# Substitutions in a nanobody against a bacterial SRPBCC domain-containing protein

The starting design was a nanobody that sat across helix, strand and loop residues of a bacterial SRPBCC domain-containing protein. All structures and binding effects described here were computed, not measured at the bench.

Target: MADMLHAIAIEAAPAKVYRALTTAPGLQGWWTGDAKAQARVRSVAVFGFGGGATVFRMRIVKLAPGKRVEWRCLGDDKEWKGTRLRFKLKRRKGGGTELRFTHAGWRSTKGWFRLCNTTWGALMFYLKGYVETGKKRPLFSGKA

Starting design: EVQLVESGGGLVQAGGSLRLSCVASGIAVELSAIAWYRQPPGNERDWVATIFFHILRYADSVKGRFTVSRDNAKNTLYLQMNSLEPEDTATYYCWDGNANIWGQGTLVTVSS

Modelled complex:
Amino acid sequence: MADMLHAIAIEAAPAKVYRALTTAPGLQGWWTGDAKAQARVRSVAVFGFGGGATVFRMRIVKLAPGKRVEWRCLGDDKEWKGTRLRFKLKRRKGGGTELRFTHAGWRSTKGWFRLCNTTWGALMFYLKGYVETGKKRPLFSGKA
Amino acid sequence: EVQLVESGGGLVQAGGSLRLSCVASGIAVELSAIAWYRQPPGNERDWVATIFFHILRYADSVKGRFTVSRDNAKNTLYLQMNSLEPEDTATYYCWDGNANIWGQGTLVTVSS
């Protein structure tokens, strides 16, 4: 099994980063403009792409305000099914947040693993930009 | 800046085939949600097909007749259209779902 690992420094408090990861307006600000979510364990977040032609559903399995968010990817894609998205937040010395992201439990690094890894790297900077500036510029517009 | 340029449209008889191209710049087609839409004369744009990573989706009206493919080295998306019918007459557009950018379109006319 293989994990994708990313880290990024965000010039904002952990609570602000946590809100960007757990609310629909937040997720729409950096990831996809077509996101639905509730900040509640066992709720299902829904992420739309390509005008709704592609939809990924993820169950929230852990929430620790200002510290941790974890989702389990449901069966919308064979390679993503059963993998987990983990966001760990830590207040940095001197201010801001260190975010550590893991996309855990890939059964193989063949297929779309490398391309998804590149995309997560880009998404970390989109999250940083959104949280620091408040400007909604998701990587995926989500709607035609 | 993102640009999409469609080509390959033309006049074809019913039952015929045609391949459309969408050449992209400013994005990598394999990292984008890219779709084909079409606008029949006097009508609204209709969704045709989408490619997102390895996921392909087609409108019911084109399933089995149209195929989307991608050439990442040329940064190009293709729409192979087979068994064409007069109802397929439309301007075909490529759409980048990441930036929400449209190409200028290429006209396909299917004569009976």

Numbering is sequential along each chain and follows no antibody scheme. In the binder's CDR1, Glu30 and Leu31 rested against the target's helical Leu115. CDR2 covered target strand residues, including Phe49 and Phe56, and reached Asp77 and Trp112. CDR3 lay against the target's Gly50–Gly51 loop and its tail, Phe140 to Ala144. Each mutant was built on, and compared with, the best design so far, called the template.

## H54M

The H54M mutant was predicted to bind far less tightly than the template. In CDR2, His54 had hydrogen-bonded to target Asp77 and Trp112 while leaning against the latter. The mutant could not be placed reliably, but methionine's inability to replace those polar bonds offered a plausible explanation.

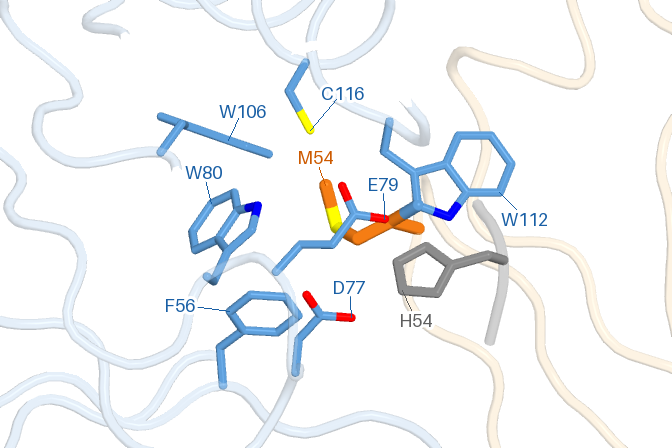
H54M near target Asp77, Trp80 and Trp112, with the old side chain gray, the new one orange and target residues blue. Throughout, dashed lines are the polar contacts of just the one model drawn; the discussion ignores those that don't recur across predictions.

## W95F

With W95F in place, modelled binding was much weaker than the template's. In CDR3, Trp95 had bridged target Gly50 and Gly51 to Lys143 and Ala144. No dependable binding geometry emerged, perhaps because phenylalanine's smaller ring could not span that gap.

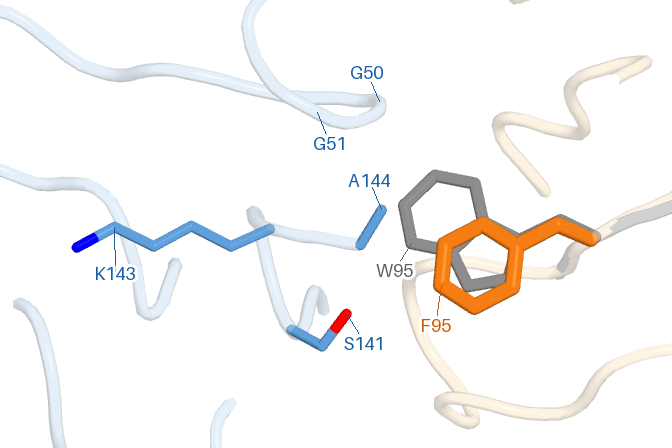
W95F laid onto the template's pose, beside target Gly50, Gly51, Lys143 and Ala144.

## L31V, W95F and N98S

After L31V, W95F and N98S, the binder was expected to hold on far more loosely than the template. Leu31 had touched target Leu115, and Asn98 had met target Phe140 and the backbone of Ser141. The new contacts were uncertain. W95F had already been damaging alone, so the other substitutions could not be judged.

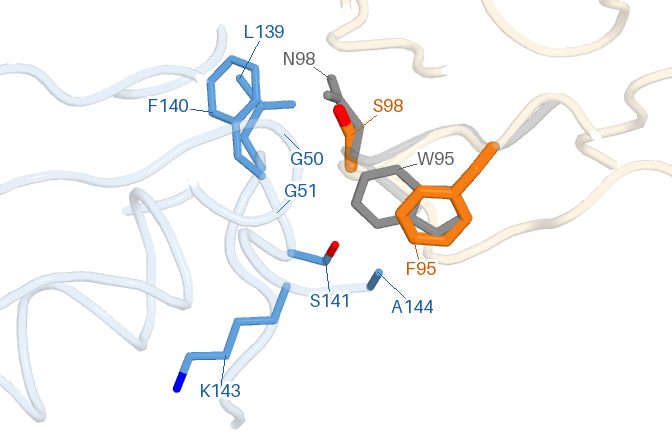
N98S and W95F laid onto the template's pose, near target Gly50, Phe140 and Ser141.

## W95Y

W95Y presumably made the binder far inferior to the template in computed binding. Tyrosine offered an aromatic ring and a hydrogen-bond donor, yet this mutant also lacked a well-defined position. Together with W95F, this suggested that the target's glycine loop and tail needed tryptophan's broad double ring.

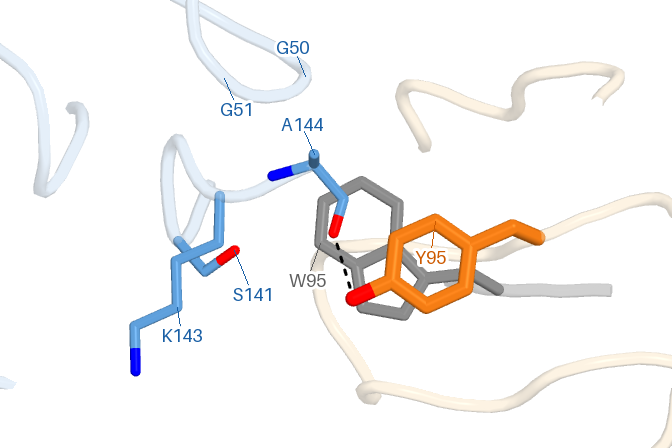
W95Y beside target Gly50, Gly51, Lys143 and Ala144.

## L31F, N98R and N100D

The predicted outcome of L31F, N98R and N100D was a large loss of binding. Besides enlarging the residue facing target Leu115, this mutant introduced charges beside the target's tail, where Asn98 had met Phe140 and Ser141, and Asn100 had only grazed Ser141, Lys143 and Ala144. No trustworthy complex emerged, and no single substitution could be blamed.

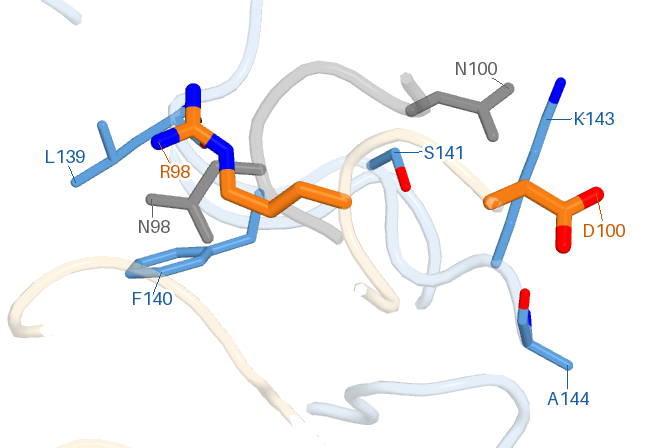
N98R and N100D near target Phe140, Ser141 and Lys143.

## L31P

The L31P mutant was expected to bind much less tightly than the template. Leu31 had made a hydrophobic contact with target Leu115, whereas the mutant's placement was unresolved. Proline has less reach and restricts the backbone, so it may have distorted CDR1.

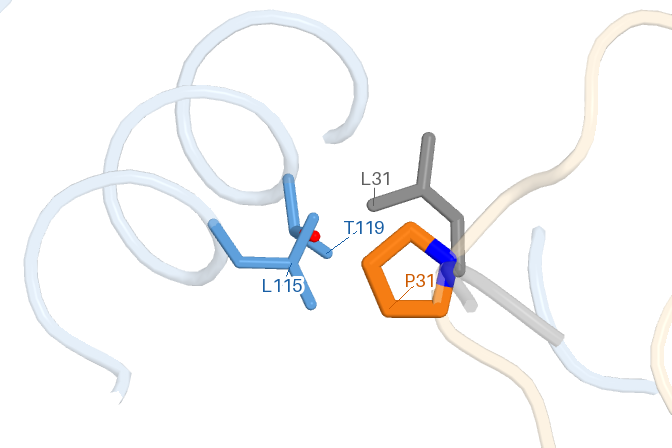
L31P laid onto the template's pose, near target Leu115 and Thr119.

## G97D

With G97D in place, predicted binding was stronger than the template's. In CDR3, Gly97 had bonded to target Ser141 through its backbone alone. Asp97 kept those bonds, added hydrogen bonds to the Ser141 side chain and the backbones of target Gly50, Ser141 and Gly142, and nestled against Gly50 and Phe140. A carboxylate readily accepts bonds from backbone amides and hydroxyls, which probably suited these loops.

Nearby, binder Asn98 traded its backbone bond with target Ser141 for a bond to the Leu139 backbone, and binder Asn100 settled against target Lys143. This mutant became the template.

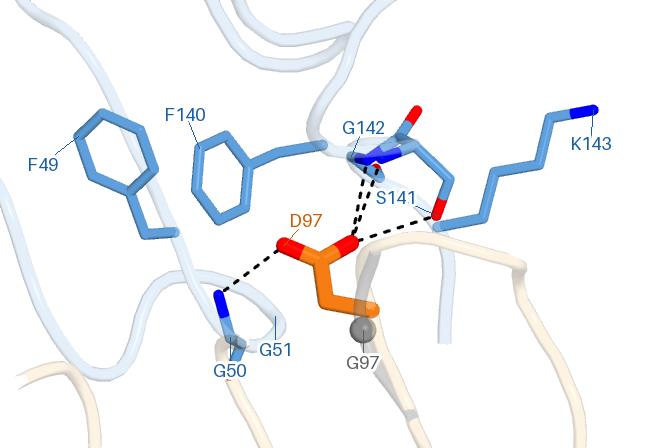
G97D among target Gly50, Phe140, Ser141 and Gly142.

## N100T

After N100T, the modelled binder held on far more loosely than the template. Asn100 had rested against target Lys143, and the mutant had no clear placement. That modest contact did not explain so large an effect, though threonine's branching may have altered CDR3's shape.

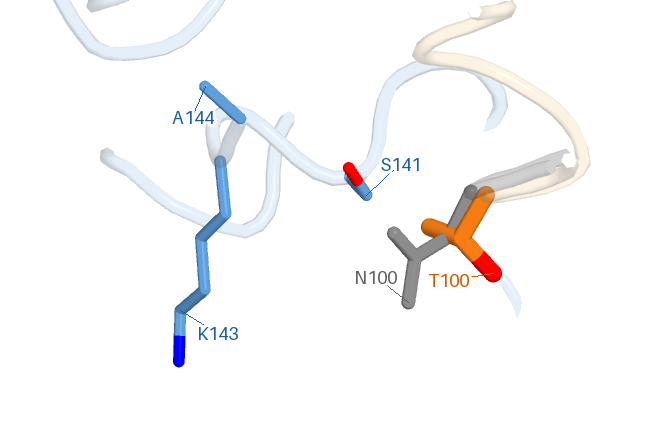
N100T near target Ser141, Lys143 and Ala144.

## F52I

F52I presumably made the binder inferior to the template in computed binding. Like Phe52 in CDR2, Ile52 touched target Phe49, Thr54 and Phe140, although binder Arg57 lost its packing against target Ala53. A flat aromatic ring probably fitted among the target's phenylalanines better than a branched aliphatic chain.

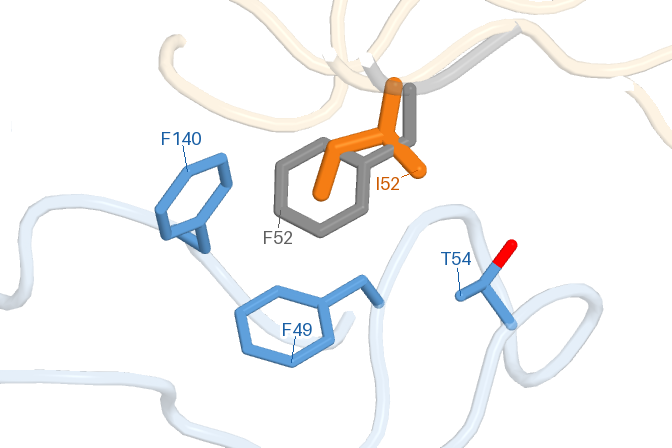
F52I beside target Phe49, Thr54 and Phe140.

## F52I, W95E and D97F

The predicted outcome of F52I, W95E and D97F was a steep loss of binding. The mutant, which could not be positioned with certainty, gave up the ring facing target Phe49, the tryptophan between loop and tail, and the carboxylate bonded to target Ser141. Any of these could have contributed.

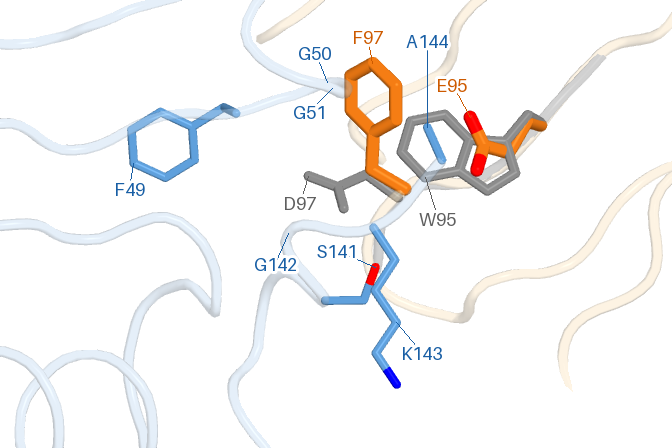
D97F and W95E laid onto the template's pose, near target Gly50, Ser141 and Lys143.

## F53Y, L56I and R57K

The mutant carrying F53Y, L56I and R57K was predicted to bind more tightly than the template. In CDR2, Tyr53 kept phenylalanine's contacts with target Trp112 and Leu115 and turned a packing contact with Thr119 into a hydrogen bond. Binder position 56 made no lasting contact before or after, and Lys57, like arginine, touched target Ala53 and bonded to its backbone. The new hydroxyl was a plausible contributor, but was not tested alone. All three substitutions entered the template.

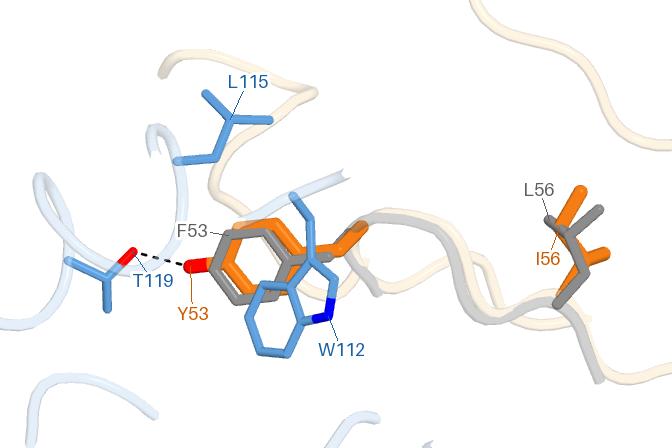
F53Y and L56I, with target Trp112, Leu115 and Thr119.

## F52L, K57R and D97S

With F52L, K57R and D97S in place, computed binding was much weaker than the template's. Leu52 kept target Phe49 and Thr54 but lost Phe140, while Arg57 only brushed target Ala53. Ser97 retained its backbone bonds to target Ser141 but lacked aspartate's side-chain network. Binder Asn98 lost its bond to target Leu139 and binder Asn100 left Lys143, although framework Trp102 gained target Ala144. A looser grip on the tail probably mattered, but the substitutions' effects could not be separated.

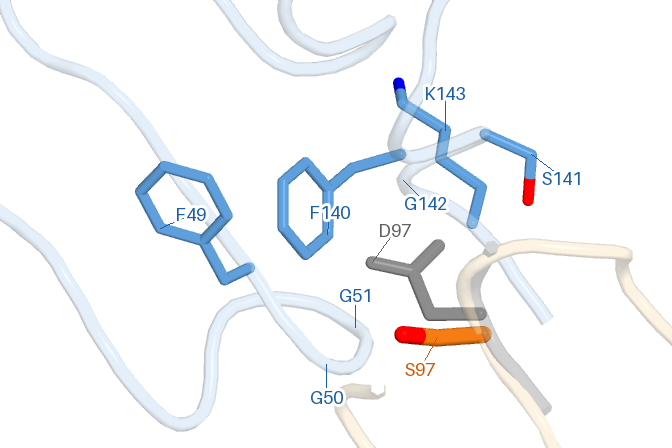
D97S among target Gly50, Ser141 and Gly142.

## L31F

After L31F, the binder was expected to hold on more tightly than the template. Phe31 kept leucine's contact with target Leu115 and also reached Thr118, so the larger ring probably covered more of the helix. This hinted that the earlier loss with L31F, N98R and N100D arose in CDR3, although the template had since changed. L31F was carried forward.

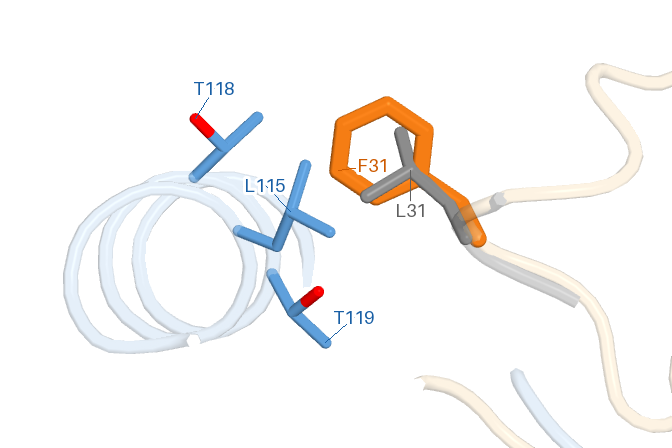
L31F near target Leu115, Thr118 and Thr119.

## I55T, W95E and N98M

I55T, W95E and N98M presumably left the binder far inferior to the template in modelled binding. Ile55 had lain against target Thr54 and Phe56, Trp95 had joined loop and tail, and Asn98 had bonded to target Leu139. No reliable complex emerged. Earlier mutants made the loss of Trp95 a likely cause, without clearing the other substitutions.

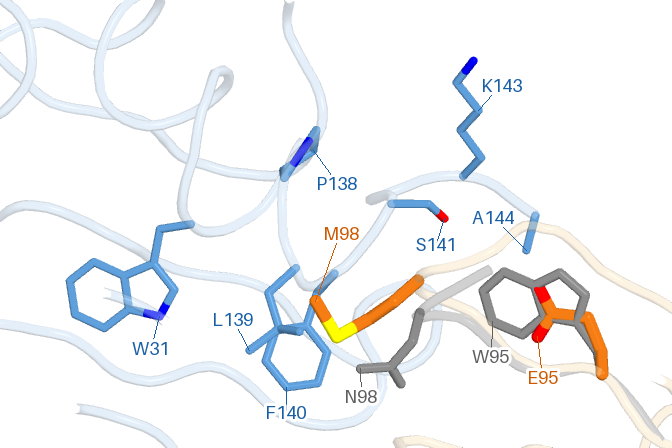
W95E and N98M laid onto the template's pose, near target Leu139, Phe140 and Lys143.

## Y53R

The predicted outcome of Y53R was a loss of binding. Arg53 formed a salt bridge with target Asp77 and touched Trp80 and Cys116, abandoning tyrosine's contacts with Trp112, Leu115 and Thr119. Binder Glu30 picked up target Trp112 and Leu115, and binder Tyr37 met Ala144, while binder Asn100 lost Lys143. The gains apparently did not repay the lost aromatic packing and hydrogen bond.

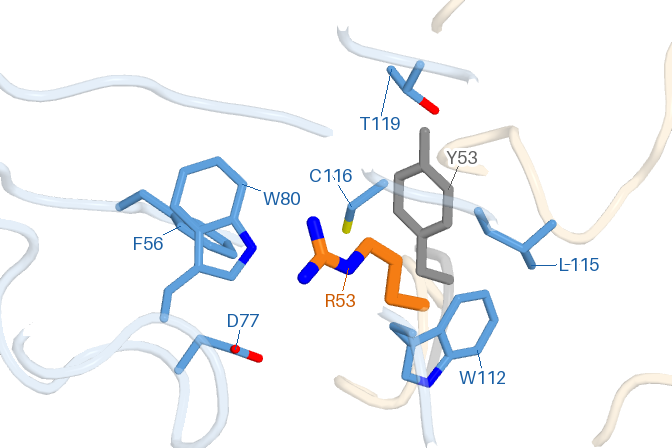
Y53R among target Asp77, Trp80, Trp112 and Thr119.

## What this target wants from a binder

The best design combined L31F, F53Y, L56I, R57K and G97D. It had a confidently modelled interface and was predicted to bind far better than the start.

Final design: EVQLVESGGGLVQAGGSLRLSCVASGIAVEFSAIAWYRQPPGNERDWVATIFYHIIKYADSVKGRFTVSRDNAKNTLYLQMNSLEPEDTATYYCWDDNANIWGQGTLVTVSS

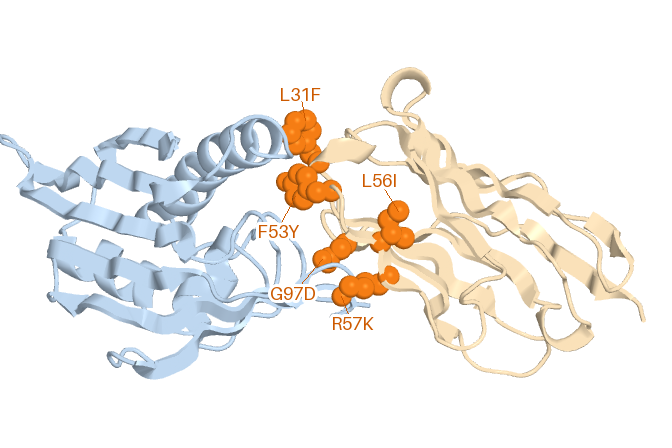
The final complex, with the target pale blue, the binder pale orange and side chains that differ from the start as orange spheres.

The predictions favored aromatic residues against the target's helix: phenylalanine at binder position 31, and tyrosine at 53 within bonding reach of Thr119. Over the strands they favored Phe52, with hydrophobic Ile55 alongside, and beside target Asp77 they favored the polar ring of His54. At the target's glycine loop and tail, they favored a broad tryptophan at binder position 95, a hydrogen-bond-accepting aspartate at 97 and asparagine at 100. Binder Asn98 also held the tail, though it was never varied alone.

They argued against smaller rings at 95, isoleucine at 52, methionine at 54, proline at 31, threonine at 100, and trading the ring at 53 for a salt bridge.